Client: The target is a DUF2239 domain-containing protein: MTHEPIVKYAFFSGEKLIAHGGLEEVATAAKRWRDERESEPLAVYSDETGRAVDLDLRGSLQDVLARLAPARDDMGADTEPPKRQGPGRPKLGVVSKEVTLLPRHWDWLAQQPGGASVTLRKLVEAARRGGGGVEAARRSQEAAYRFMSAMAGDYPGFEEASRALFAHDFGRFDQLVGPWPADVRDHVRRLVAIAARDRLAAAL

The starting minibinder is: SKELEAEYKQLLKEEADLFRQIGELKKAHEAALKNPEARDDPVVMFGLFGQYMNLKRQMDSVDKKLDEVYEALAAQ

Backbone model:
Amino acid sequence: MTHEPIVKYAFFSGEKLIAHGGLEEVATAAKRWRDERESEPLAVYSDETGRAVDLDLRGSLQDVLARLAPARDDMGADTEPPKRQGPGRPKLGVVSKEVTLLPRHWDWLAQQPGGASVTLRKLVEAARRGGGGVEAARRSQEAAYRFMSAMAGDYPGFEEASRALFAHDFGRFDQLVGPWPADVRDHVRRLVAIAARDRLAAAL
Amino acid sequence: SKELEAEYKQLLKEEADLFRQIGELKKAHEAALKNPEARDDPVVMFGLFGQYMNLKRQMDSVDKKLDEVYEALAAQ
Repeated sequence: MTHEPIVKYAFFSGEKLIAHGGLEEVATAAKRWRDERESEPLAVYSDETGRAVDLDLRGSLQDVLARLAPARDDMGADTEPPKRQGPGRPKLGVVSKEVTLLPRHWDWLAQQPGGASVTLRKLVEAARRGGGGVEAARRSQEAAYRFMSAMAGDYPGFEEASRALFAHDFGRFDQLVGPWPADVRDHVRRLVAIAARDRLAAAL
Repeated sequence: SKELEAEYKQLLKEEADLFRQIGELKKAHEAALKNPEARDDPVVMFGLFGQYMNLKRQMDSVDKKLDEVYEALAAQ
């Protein structure tokens, strides 16, 4: 069974986290909060992007939820993702070239299943595709920084925490944000944990 | 010289042990990703990343020493 990741959102009233979850859950909480409390500063942020989300809370709860309905993926959009579209069966297109590695590199490659040539091809192909992992790490770090700038930009230690974030010094970062208001601190920590997770995935 | 050869062999042992530790770290990271409570947990992820950076620094140091000793052996 295929399951798409659930994008989460954080609803803040001031520095207090009121709801954290899927868009419908958060929109419901925001609508109820607004109906009970006039003129409070309310903000919803996407965990994925760190950007503020502008929810239209006019009308009934049903009206709010109806405006969130996602476009359906219809069979009309099924034209053809990539398959092997090539004509016929091309020959295996490997080409030999001489390369020089250290003796310990050759020893390790020889021990791998399939031998050195297969292993090198797999590693090179993974590196060609691994720009996606590096890009994901960049995006999650940027999302953390955007949220942090929006909610904690005036807090003591923000500049040093930002430097620690960009240096990937997450231990130092965690020390620096410790005194911040708890709900903002904890959400910043959550987003930075995702950045650390993605950076580690790209490195391993 | 026998001293250089012994140093090279010792460095290879250190490298192999560091590779083993990186492999253990990779398994711990993969296990954490499968656990919804751990995959976004700052304590878990900051800890794993700190361990990685420590191992990476050690590996870079060992690799540099291996290259230096290899060059010295090749010059004999």

Consultant: Every structure and binding outcome here is computed; none is measured.

Client: Suppose the binder carries P42E and F46Y. Does it become a poorer binder?

Consultant: Yes, a far poorer one in the prediction. P42 rests against target R189 and A193, while glutamate keeps only R189. Y46 retains the phenylalanine's contacts with target F170, D174, V192, A193 and A196, and adds a hydrogen bond to the R189 backbone. Burying a hydroxyl or losing the rigid proline may be costly, but their effects cannot be separated.

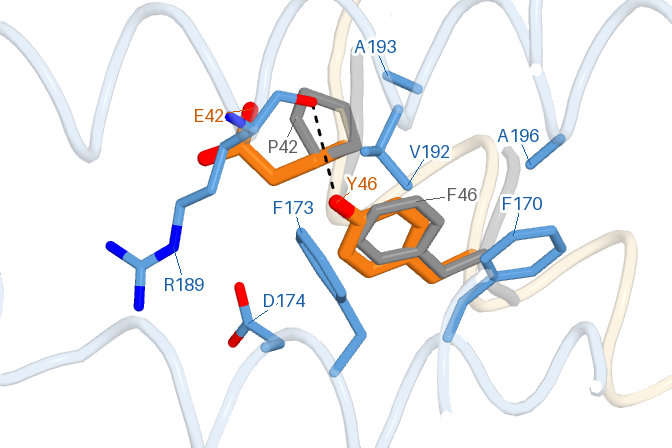
P42E and F46Y, with old side chains gray and new ones orange, beside target residues including F170, R189 and A193 in blue. Throughout, dashed lines are the polar contacts of just the one model drawn; the text follows the consensus of the predictions, so the two can differ.

Client: Do H29Q and F49M together favour or disfavour binding?

Consultant: They disfavour predicted binding. Q29 still touches target L200 and L204 but loses A201. M49 keeps target F170, R199 and L200 but loses H168. Binder L48 picks up target L200, while binder L12 and D40 lose packing against target R104 and I194, respectively. The original rings may fit better than flexible chains.

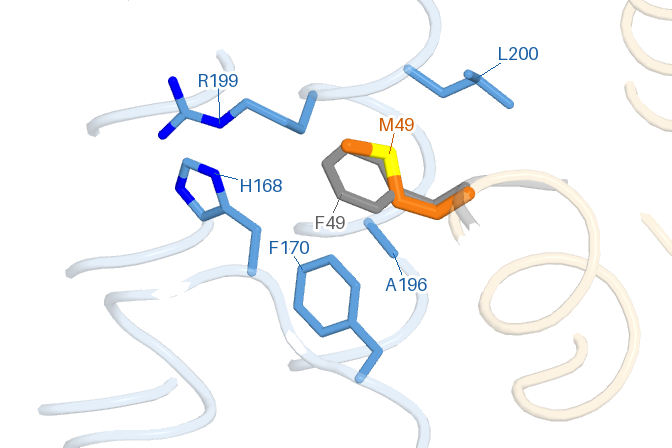
F49M beside target H168, F170, R199 and L200.

Client: What do D41N and M45Q do to binding?

Consultant: They enhance modelled binding, making this mutant the best design so far. Position 41 still only grazes target A193, and Q45 lies against target A193 and R197 as methionine does. Binder R39 gains packing with R197, while binder D63 loses its salt bridge to target R104. A polar amide may suit the neighbourhood of R197, but neither replacement can take the credit alone.

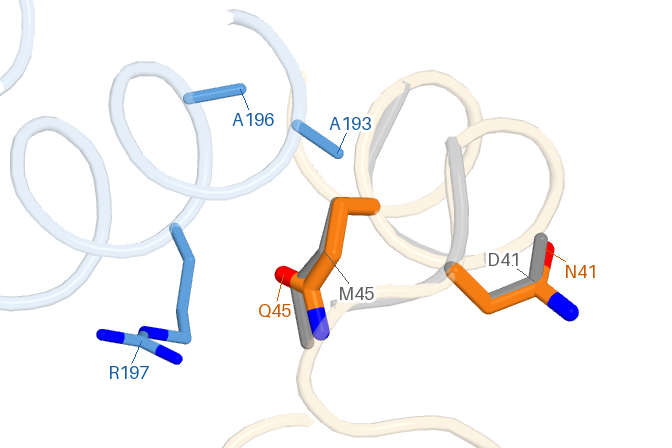
D41N and M45Q near target A193, A196 and R197.

Client: Suppose Y52T is added to that design. Is it a poorer binder?

Consultant: Yes, it is predicted to be poorer. From the binder's second helix, Y52 spans target L200, A203 and L204. Threonine reaches only L200, so it is probably too short to cover this hydrophobic patch.

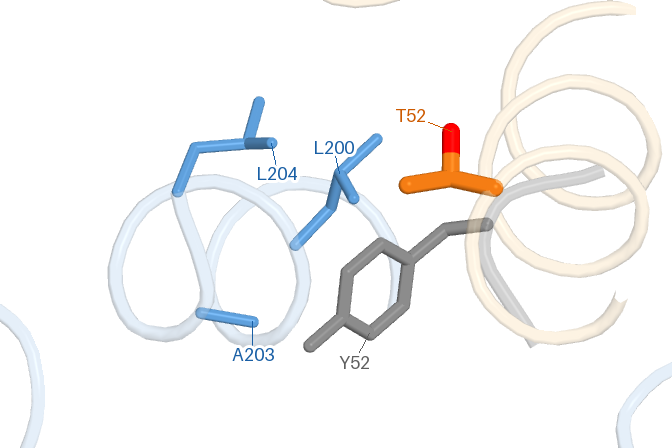
Y52T facing target L200, A203 and L204.

Client: Does F46Q favour or disfavour binding?

Consultant: It strongly disfavours computed binding. F46, also on the second helix, sits among target F170, D174, V192, A193 and A196. The mutant cannot be placed reliably on the target, so its contacts are unknown. An amide is presumably a poor substitute for a ring in this mostly nonpolar pocket.

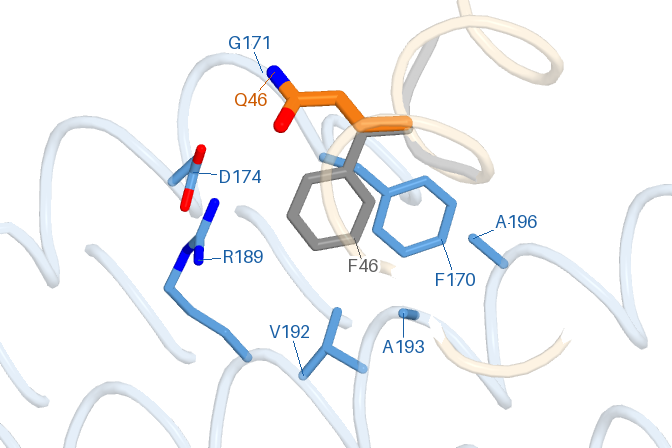
F46Q overlaid on the earlier design's pose, near target F170, D174, V192 and A193.

Client: What does D63S do to binding?

Consultant: It enhances predicted binding and is carried forward. In the best design so far, D63 has no stable contact with the target, whereas serine hydrogen-bonds to target R104. The small hydroxyl may be better placed to meet that arginine.

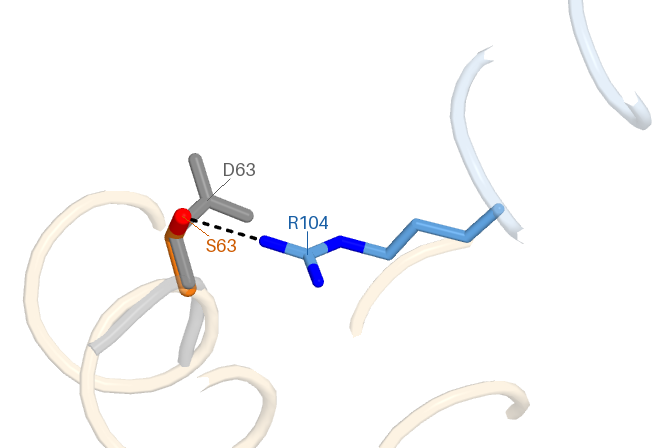
D63S beside target R104, with the old binder overlaid on the new pose.

Client: Suppose A16K is present too. Does the binder get poorer?

Consultant: No, it is predicted to get better, so K16 stays. Neither alanine nor lysine makes lasting target contact from this spot on the first helix, and binder Y70 loses a contact with target L102. The contacts do not explain the gain.

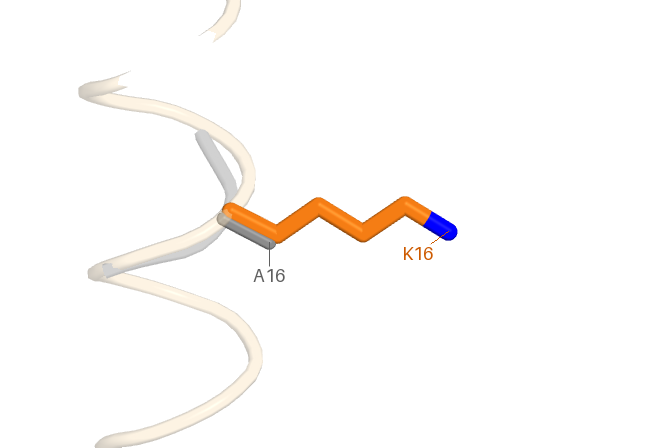
A16K, with no target residue close enough to draw.

Client: Is H29W favourable or unfavourable for binding?

Consultant: Highly unfavourable, as modelled. H29, on the first helix, now touches target R197 as well as L200, A201 and L204. Tryptophan loses R197, and binder D40 comes away from target I194, although binder Y70 regains target L102. The larger ring may not fit as histidine does.

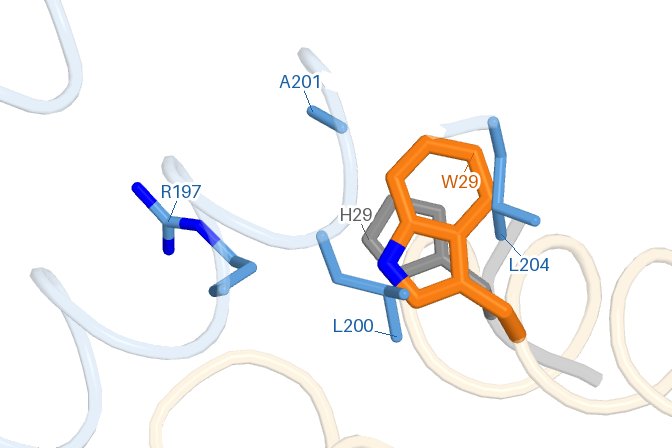
H29W beside target R197, L200, A201 and L204.

Client: How does F46K affect binding?

Consultant: It greatly impairs predicted binding. Lysine touches target F170 and forms a salt bridge with D174, but gives up V192, A193 and A196. The charge pair apparently cannot repay the lost hydrophobic packing.

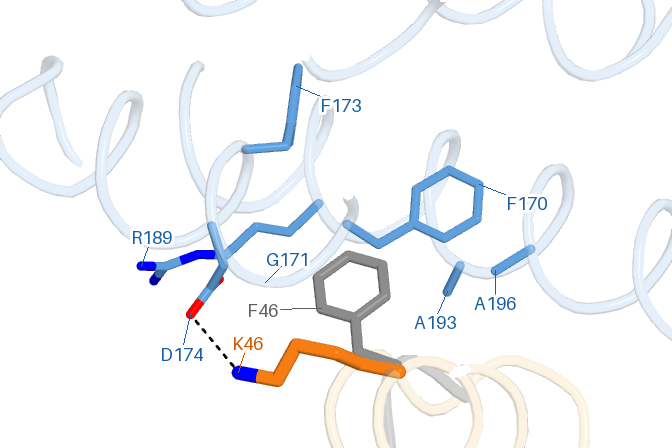
F46K among target F170, D174, A193 and A196.

Client: Suppose H29F and F46Q come together. Is the binder poorer?

Consultant: Yes, far poorer by prediction. F29 preserves the histidine's contacts, but Q46 holds only target F170, and binder D40 loses target I194. Since F46Q is damaging alone, it could account for the drop, leaving the effect of H29F unknown.

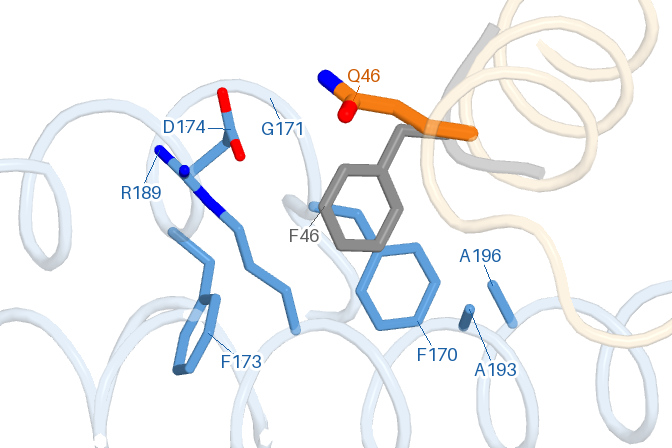
F46Q near target F170, D174, A193 and A196.

Client: Does Y70E favour or disfavour binding?

Consultant: It does neither appreciably in the prediction, so Y70 stays. Near the end of the second helix, tyrosine leans on target P103. Glutamate keeps that contact and adds packing, a salt bridge and a backbone hydrogen bond with target R104. These gains may be offset by the cost of stripping water from charged groups.

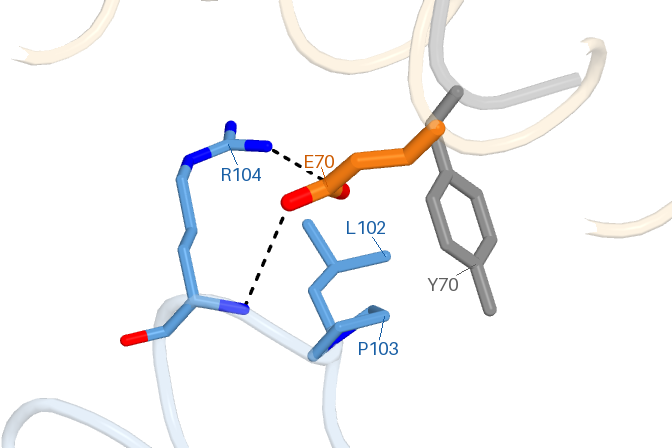
Y70E beside target L102, P103 and R104.

Client: What do F46Q and Y52M do to binding?

Consultant: They severely impair computed binding. F46 fills the pocket by target F170, and Y52 covers target L200, A203 and L204. With both replaced, no dependable bound arrangement emerges. That agrees with the other F46Q mutants and says little about methionine at 52.

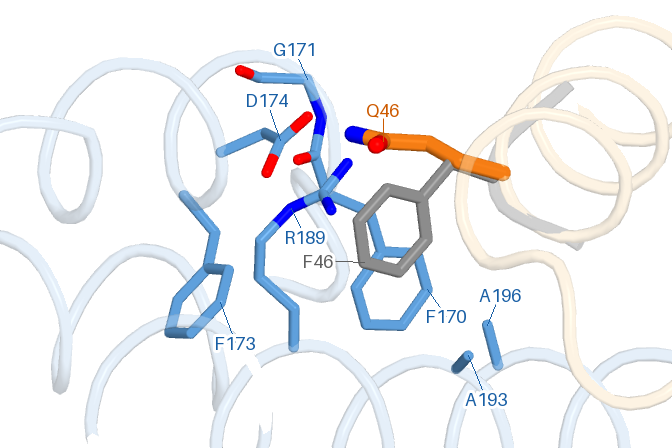
F46Q superimposed on the earlier design's pose, near target F170, D174 and A196.

Client: Suppose the replacements are H29V and D40W. Is this a poorer binder?

Consultant: Yes, it is expected to be much poorer. Valine keeps target L200 and L204 but misses R197 and A201. In the binder's loop, W40 still touches target I194 but cannot form the aspartate's salt bridge with R197. Binder R39 trades its closeness to the like-charged R197 for a salt bridge with target E4. Either replacement could hurt by loosening the hold on R197.

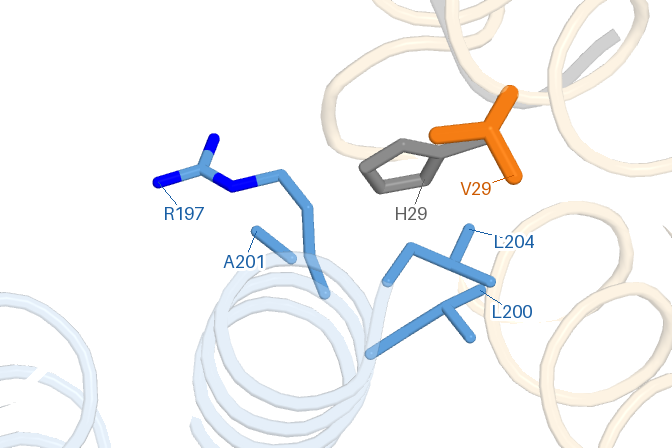
H29V facing target R197, L200, A201 and L204.

Client: Does F49Y help or hinder binding?

Consultant: Neither: predicted binding is about the same, and F49 stays. Both rings contact target H168, F170, R199 and L200, suggesting there is room for the hydroxyl. Binder S63 gains a backbone hydrogen bond with target R104, and binder Y70 touches target L102, without clear benefit.

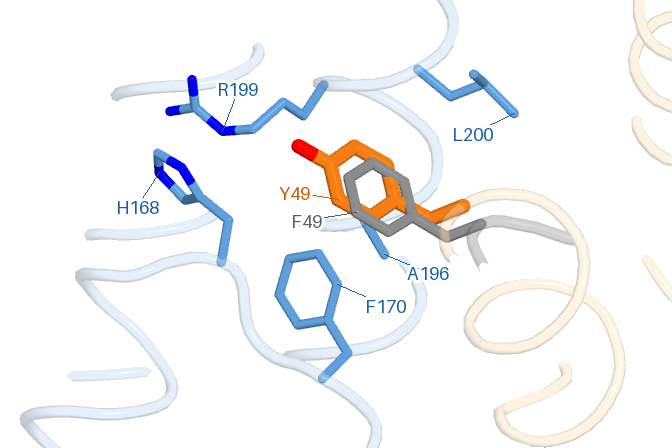
F49Y among target H168, F170, R199 and L200.

Client: What does H29M do to binding?

Consultant: It sharply impairs modelled binding. Methionine keeps target L200, A201 and L204 but loses R197, while binder K26 loses L204. As with tryptophan, hydrophobicity alone seems not to replace histidine's compact, polar ring.

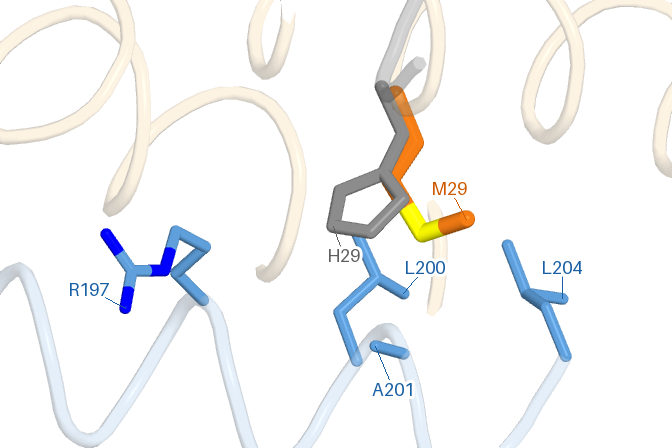
H29M near target R197, L200, A201 and L204.

Client: Which design comes out best overall?

Consultant: The one carrying D41N, M45Q, D63S and A16K. It is predicted to bind far better than the start, with a confidently modelled interface.

Its sequence is: SKELEAEYKQLLKEEKDLFRQIGELKKAHEAALKNPEARDNPVVQFGLFGQYMNLKRQMDSVSKKLDEVYEALAAQ

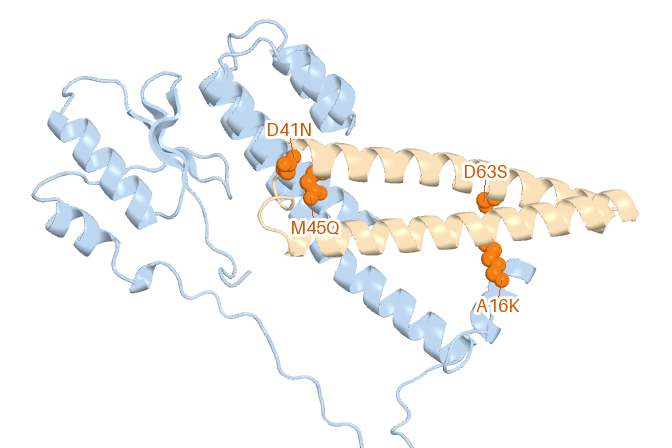
The final complex, with the target pale blue, the binder pale orange and the A16K, D41N, M45Q and D63S side chains as orange spheres.

Client: What does this target want from a binder?

Consultant: The predictions favour rings packed along the target helix spanning R189 to A203. Keep binder F46 in the pocket between that helix and target F170, Y52 over target L200, A203 and L204, and H29 against target R197 and A201. Binder position 49 accepts phenylalanine or tyrosine.

Around that core, they favour polar side chains: binder D40 paired with target R197, and N41 and Q45, which are supported only as a pair. At target R104, binder E15 and D67 supply salt bridges while L12 and L66 supply packing. Serine is preferred to aspartate at binder position 63, though its hydrogen bond does not persist in the final model, and K16 helps without an evident contact.

They argue against glutamine or lysine at binder position 46, tryptophan or methionine at 29, and shortening 52 to threonine. A new salt bridge or hydrogen bond does not guarantee better predicted binding, especially when it costs hydrophobic packing.